Q: The target is guanylate kinase from the Parcubacteria group.

Target sequence: MSKRQPKVFVISGPSRAGKDAITSGLLRKRSLNLAKVVTATSRPRRNDEVEGKHYYFLTPEEFKNKIDEGYFLEWAILRGGKYFGTPIEEFDRICARNKNVIMNIDVQGAKRLSRLRDDLVKIFIKPDSFDHVEKRMHEAGFGASEIKARLADAKRELGEAKNYDYTVVNYEGRLDETIAAVAEIIKKETNL

Starting minibinder: MRVYRLAGLVVISRKREPLTPEQHIAMAKGILEELLYYIETGKGLDSMKARLARQIISYLEKV

Predicted starting complex, target first:
Amino acid sequence: MSKRQPKVFVISGPSRAGKDAITSGLLRKRSLNLAKVVTATSRPRRNDEVEGKHYYFLTPEEFKNKIDEGYFLEWAILRGGKYFGTPIEEFDRICARNKNVIMNIDVQGAKRLSRLRDDLVKIFIKPDSFDHVEKRMHEAGFGASEIKARLADAKRELGEAKNYDYTVVNYEGRLDETIAAVAEIIKKETNL
Amino acid sequence: MRVYRLAGLVVISRKREPLTPEQHIAMAKGILEELLYYIETGKGLDSMKARLARQIISYLEKV
């Protein structure tokens, strides 16, 4: 039986690039031996989200107190003044499980984490078209000013792709192929 | 930089190279700046500041 060192995979990319769906699909592939690092947020929980599975949901005050305590390995303030961050204890707990680790974090958080670690396998999910991203935002019911702001953020964030080990384009209507492509990257990096 | 198709999709990969001694020093310096923030502000748990200090040593040992 070969000894494998667990690898830490970072999935990042602009908002609405499909990162959550891709991460979920990867976790269902048992042969990849993945465990997800659950992040914390100060945004309100949505009806279809579960505490401790999708996020640890904190109030803004709780989040700020934990920043002061040095609780987060990385953290960022994102669109709408909402905090996101990776609890150090969660990261350590998942890494101790002798499994490949997957982190689904924004590009600001990935940049901060990269300054602290040199052992990340970083995968950038690029949307196929900003027109498609805009269409999905309209279909999700976002207002015009929020869509404009989010598109501007997404275009700036695209510039970070050059700092990643892999860029995978997520084409409209081809999510399963995107998941398969990322799965093959994970297999390559872990010699599966 | 390589551009290829995987599962029918475009994938761009970039070869990762081992960090140079200068890059290890830069990593250690970045972590030291974070540790200094906690020291100067009086924030952060002692256990977390110790973790940062050990990370600094780890990178410097690779120089």

A: All structures and binding changes here are computed predictions, not measurements.

Q: The binder's Arg51, in helix 2, touches the target's Ile88 and pairs with Asp92, but lies near the like-charged Arg117. Is binding worse after mutating arginine 51 to tyrosine?

A: No, it is predicted to be far better, and this mutant becomes the parent. Tyr51 rests against the target's Leu73, Ile88 and Leu116 and hydrogen-bonds to Arg117. Covering that hydrophobic patch and relieving the repulsion probably outweigh the lost salt bridge.

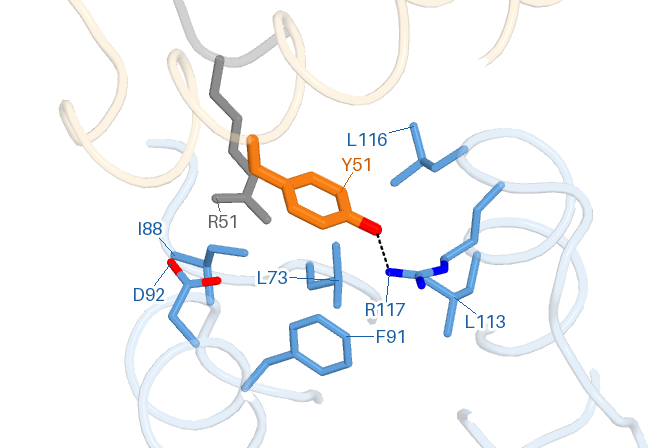
Arginine 51 (gray) to tyrosine (orange), with target Leu73, Ile88, Asp92, Leu116 and Arg117 in blue. Throughout, dashed lines are the polar contacts of just the one model drawn; some don't hold up in repeat predictions, and the text doesn't count them.

Q: Tyr51 now covers that patch, and the binder's Gln55 touches target Leu116. Suppose we combine tyrosine 51 to tryptophan with glutamine 55 to leucine. Gain, loss or no real change?

A: A large predicted loss, with no reliable bound structure. Tryptophan may be too bulky here, but either mutation could be responsible.

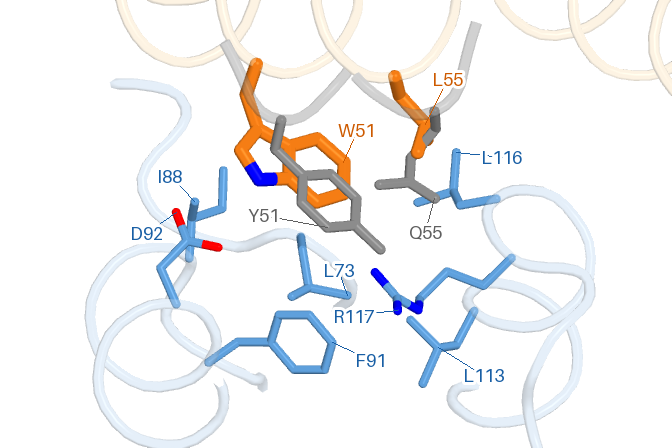
Tyrosine 51 to tryptophan and glutamine 55 to leucine, near target Leu73, Ile88 and Leu116.

Q: The binder's loop residue Leu45 makes a backbone hydrogen bond with target Glu69 and touches Tyr71 and Glu89. Can leucine 45 to tyrosine out-bind the parent?

A: No, the prediction is a tie, so leucine stays. Tyrosine keeps those contacts and also leans on Glu69. The backbone bond, available to either residue, may matter more than the extra bulk.

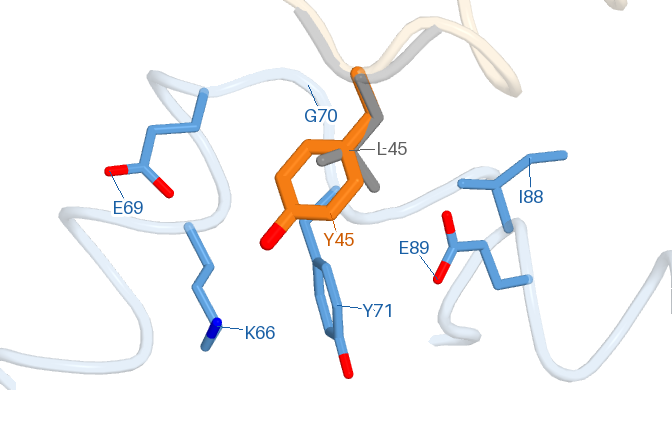
Leucine 45 to tyrosine, beside target Glu69, Tyr71 and Glu89.

Q: The binder's Leu6, in strand 1, touches target Ala181, while its Leu52 grazes target Leu116. What affinity change is expected from leucine 6 to valine plus leucine 52 to proline?

A: A large decrease, and the binder cannot be placed with confidence. Proline plausibly disrupts helix 2, though this mutant doesn't separate the two effects.

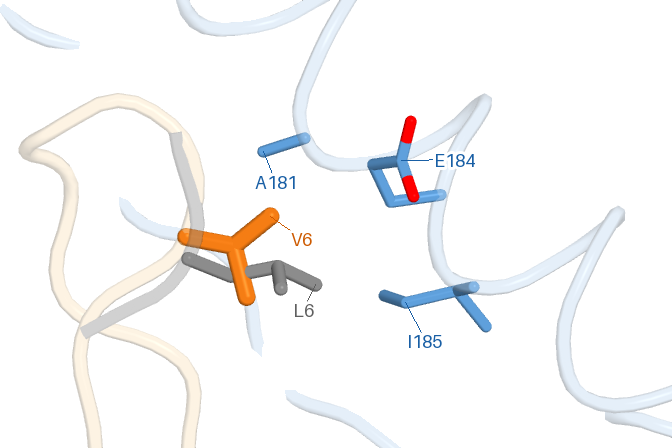
Leucine 6 to valine, near target Ala181, Glu184 and Ile185.

Q: Ile31, in the binder's helix 1, sits against target Leu116. Which way does binding move with isoleucine 31 to valine?

A: Neither way, as modelled, and the parent stands. Valine still reaches Leu116, so a slightly smaller hydrophobic side chain seems sufficient.

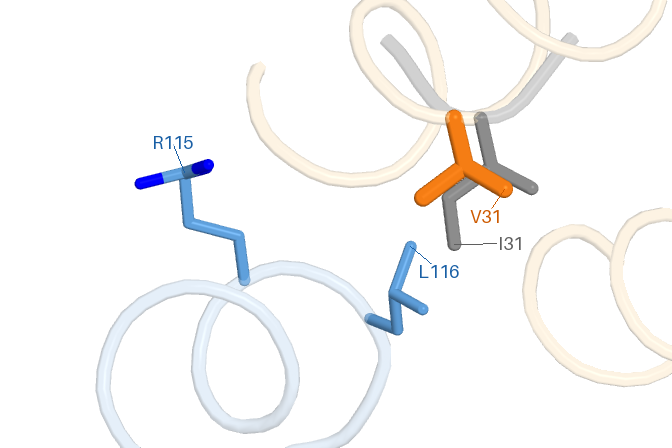
Isoleucine 31 to valine, beside target Arg115 and Leu116.

Q: The binder's Gln55 also lies against target Leu116. Is binding worse after glutamine 55 to aspartate?

A: Yes, it is predicted to be much worse. No dependable complex emerges, but a short, charged side chain is probably costly to bury beside leucine.

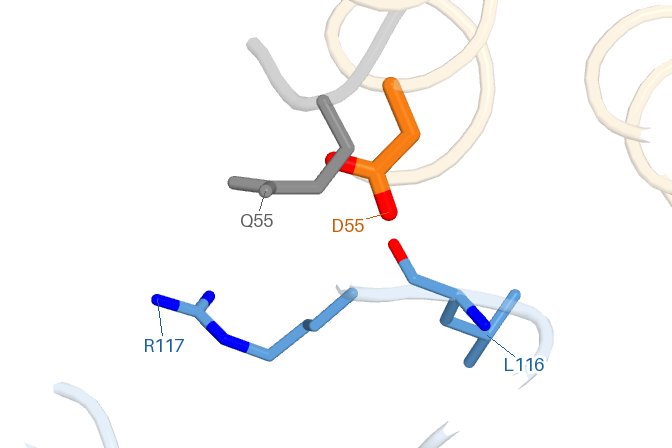
Glutamine 55 to aspartate, near target Leu116 and Arg117.

Q: Arg16, in a binder loop, forms a salt bridge with target Asp165. Say we mutate arginine 16 to lysine. Gain, loss or no real change?

A: No real change is predicted, so arginine stays. Lysine keeps the bridge and adds a hydrogen bond to the backbone of target Leu120, apparently doing an equivalent job.

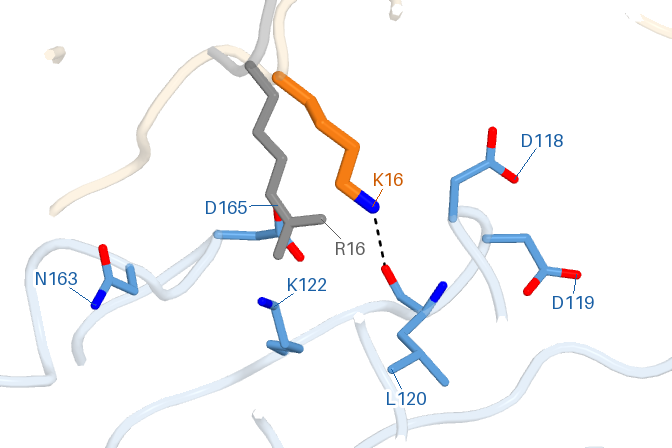
Arginine 16 to lysine, near target Leu120 and Asp165.

Q: The binder's Tyr51 contacts target Leu73, Ile88, Leu116 and Arg117. Can tyrosine 51 to glutamine beat the parent?

A: No, its computed binding falls far short, and its position on the target is uncertain. Glutamine can hydrogen-bond but lacks the ring, which suggests that tyrosine's hydrophobic packing is central.

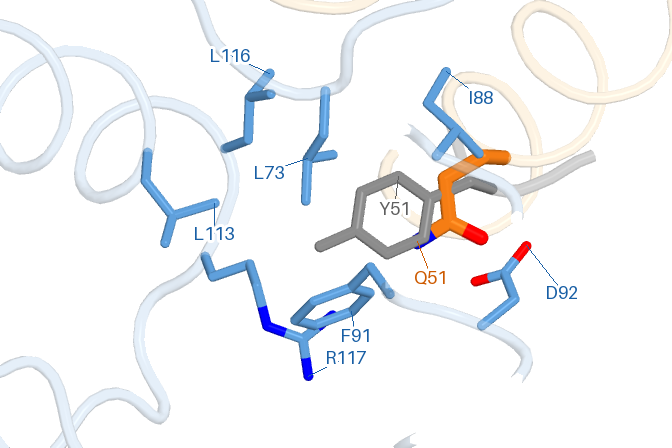
Tyrosine 51 to glutamine, among target Leu73, Ile88, Leu116 and Arg117.

Q: The binder's Arg16 pairs with target Asp165, while its Glu40, in helix 1, has no lasting target contact. What is the expected affinity change for arginine 16 to lysine with glutamate 40 to arginine?

A: None to speak of, and neither is kept. Lys16 again engages target Asp165 and Leu120. Arg40 also finds no steady partner, probably why the charge reversal is tolerated.

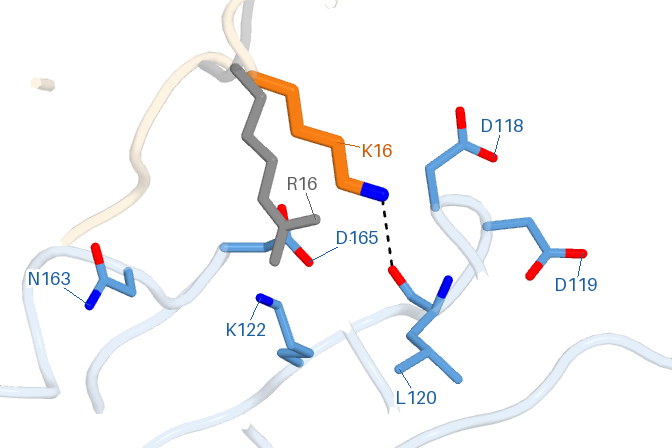
Arginine 16 to lysine, with target Asp118, Leu120 and Asp165.

Q: Starting from that same salt bridge, in which direction does arginine 16 to tryptophan shift binding?

A: No shift is predicted, so the parent remains. Tryptophan hydrogen-bonds to target Asp165 and rests on Asn163, suggesting that positive charge is optional here.

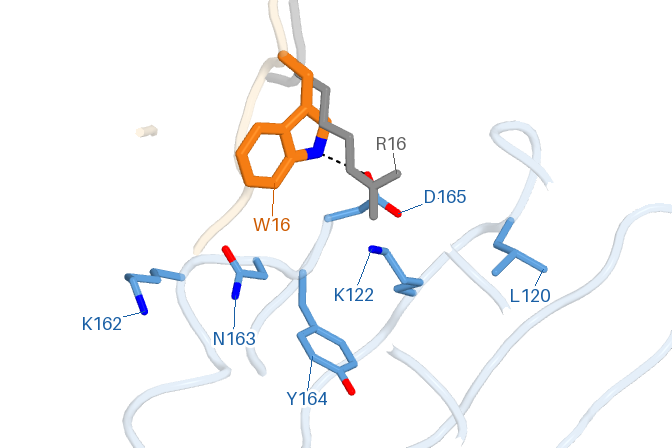
Arginine 16 to tryptophan, near target Asn163 and Asp165.

Q: Met48, in the binder's helix 2, nestles against target Gly70 and Ile88. Does methionine 48 to histidine make a worse binder?

A: Yes, a far worse one by prediction. Histidine keeps both contacts and hydrogen-bonds to the Gly70 backbone, while binder Tyr59 loses its bond to target Arg115. The contacts don't readily explain so large a drop; a rigid, polar ring may suit this spot less than flexible methionine.

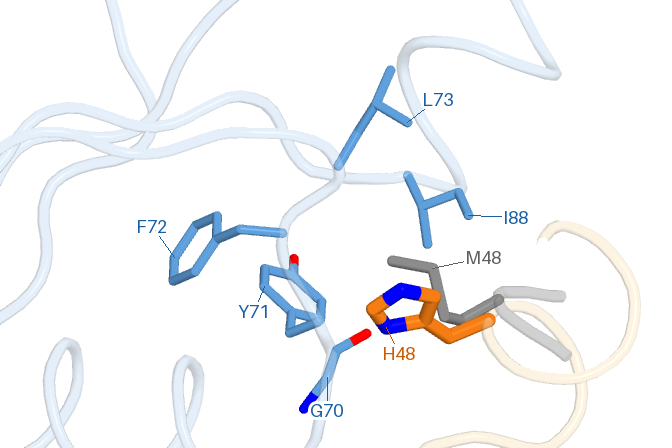
Methionine 48 to histidine, beside target Gly70, Phe72 and Ile88.

Q: The binder's Val11, in strand 2, touches target Val168, and its Ile31 touches target Leu116. Take valine 11 to isoleucine with isoleucine 31 to glutamate. Gain, loss or neither?

A: A heavy predicted loss, without a trustworthy bound arrangement. Putting a charge against Leu116 seems the likelier cause, although crowding at position 11 could contribute.

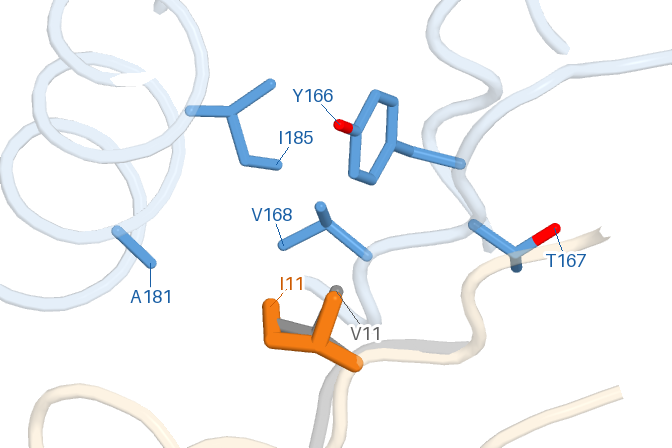
Valine 11 to isoleucine, near target Tyr166, Val168 and Ile185.

Q: Ser47, in the binder's helix 2, hydrogen-bonds to target Glu89. Can serine 47 to asparagine out-bind the parent?

A: No, they are modelled as about level, and serine stays. Asparagine trades that bond for contact with target Ile88, perhaps an even exchange.

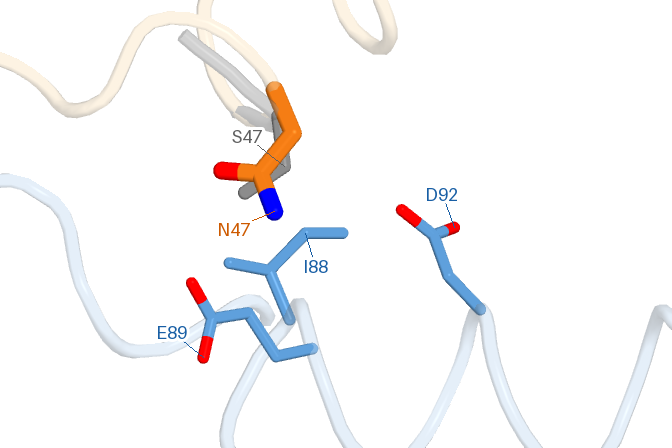
Serine 47 to asparagine, beside target Ile88 and Glu89.

Q: The binder's Leu6 touches target Ala181. Its loop residue Arg14 touches target Lys162 and hydrogen-bonds to Thr167 and, backbone to backbone, Asp165. What affinity change is expected from leucine 6 to lysine plus arginine 14 to asparagine?

A: Essentially none, so neither carries forward. Lys6 has no steady contact, while Asn14 keeps the backbone bond and adds a bond to the backbone of target Tyr164. Neither original side chain appears essential.

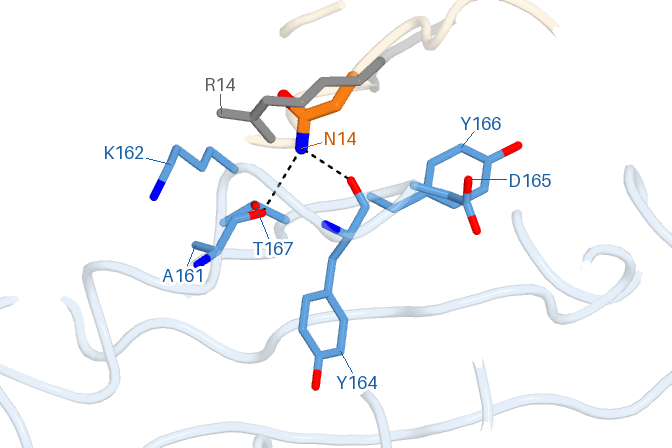
Arginine 14 to asparagine, near target Lys162, Tyr164, Asp165 and Thr167.

Q: Tyr59, in the binder's helix 2, lies along target Leu116, Arg117 and Asp118, hydrogen-bonding to the backbone of Arg115, Arg117 and Asp118. Which way does tyrosine 59 to glutamine take binding?

A: Upward: predicted binding improves, making this the parent, with Tyr51 retained. Gln59 hydrogen-bonds to target Asp118. Elsewhere, binder Leu19 meets Asp118 and binder Arg16 bridges to target Glu189. The smaller side chain may let that binder loop settle closer.

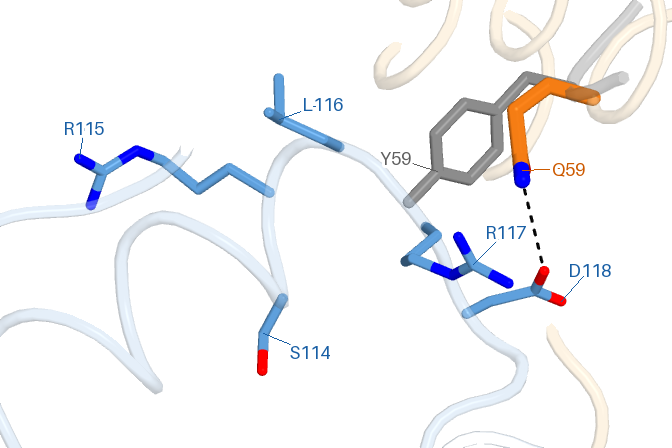
Tyrosine 59 to glutamine, beside target Arg115, Leu116, Arg117 and Asp118.

Q: In this parent, Leu6 touches target Ala181 and Glu184, and Met27, in helix 1, touches target Arg115, Arg117 and Asp118. Is binding worse after leucine 6 to threonine with methionine 27 to aspartate?

A: Yes, it is predicted to be worse. Thr6 still meets Ala181, but Asp27 only brushes Arg115, and the binder's Tyr51 and Leu52 lose touch with target Leu116. Replacing methionine's packing with a charge near Asp118 could explain this, though threonine may share the blame.

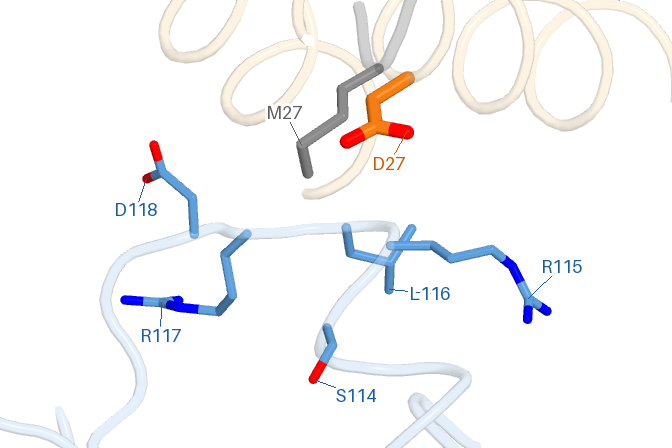
Methionine 27 to aspartate, near target Arg115, Arg117 and Asp118.

Q: The binder's Arg16 pairs with target Asp165 and Glu189, and its Glu34, in helix 1, with target Arg112. Suppose we combine arginine 16 to lysine with glutamate 34 to isoleucine. Gain, loss or no real change?

A: No real change is computed, so the parent holds. Lys16 keeps Asp165 and bonds to the target's Leu120 backbone, while Ile34 just grazes target Leu116. The lost salt bridges seem to contribute little.

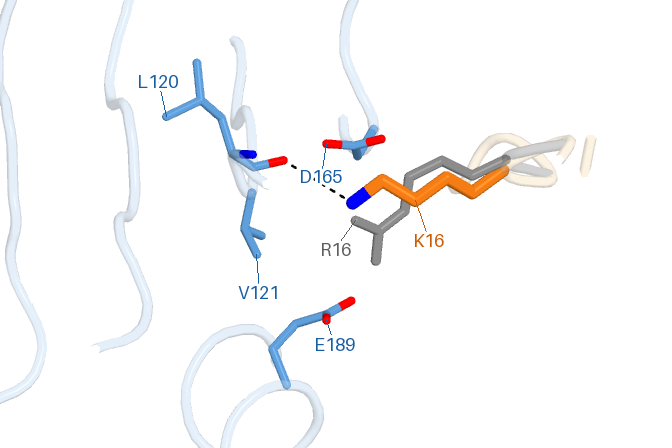
Arginine 16 to lysine, near target Leu120, Asp165 and Glu189.

Q: On the binder's strand 2, Leu9 touches target Tyr171, Glu177 and Thr178, and Ser13 touches target Tyr166. Can leucine 9 to alanine plus serine 13 to alanine out-bind the parent?

A: Yes, it is predicted to, and both are kept. Ala9 only skims the target, Ala13 still touches Tyr166, and binder Val10 now meets Tyr171. Smaller side chains may help the strand lie closer, but neither mutation can be credited alone.

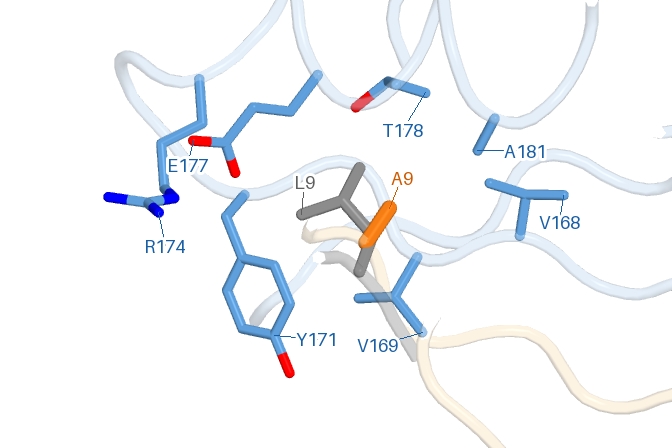
Leucine 9 to alanine, near target Tyr171, Glu177 and Thr178.

Q: Which design ranks best overall?

A: The one combining arginine 51 to tyrosine, tyrosine 59 to glutamine, leucine 9 to alanine and serine 13 to alanine. It is predicted to bind far better than the start, with a confidently modelled interface.

Its sequence: MRVYRLAGAVVIARKREPLTPEQHIAMAKGILEELLYYIETGKGLDSMKAYLARQIISQLEKV

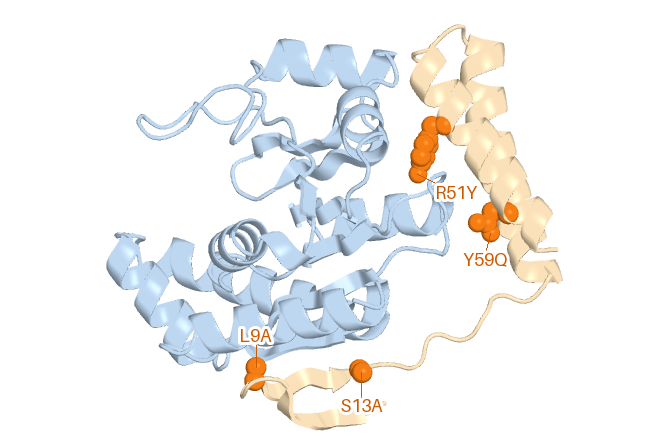
The final complex, with the target pale blue, the binder pale orange and side chains that differ from the start as orange spheres.

Q: What does this target want from a binder?

A: The predictions favor hydrophobic cover for the target's Leu73, Ile88 and Leu116. On the binder, that means tyrosine at 51, which also hydrogen-bonds to target Arg117, supported by methionine at 48, isoleucine or valine at 31, and probably Met27 and Leu52. Glutamine is preferred to tyrosine at 59, beside target Asp118.

They also favor backbone pairing, from binder residues 10, 12 and 14 to target Val169, Thr167 and Asp165, and from binder residues 44 and 45 to target Glu69. Alanines at 9 and 13, taken together, suit the binder's pairing strand, while its positions 16, 45 and 47 tolerate some variety.

They disfavor arginine or glutamine at binder position 51, histidine at 48 and aspartate at 55. Acidic residues at 27 or 31, tryptophan at 51 and proline at 52 also look risky, though each appears only alongside another mutation.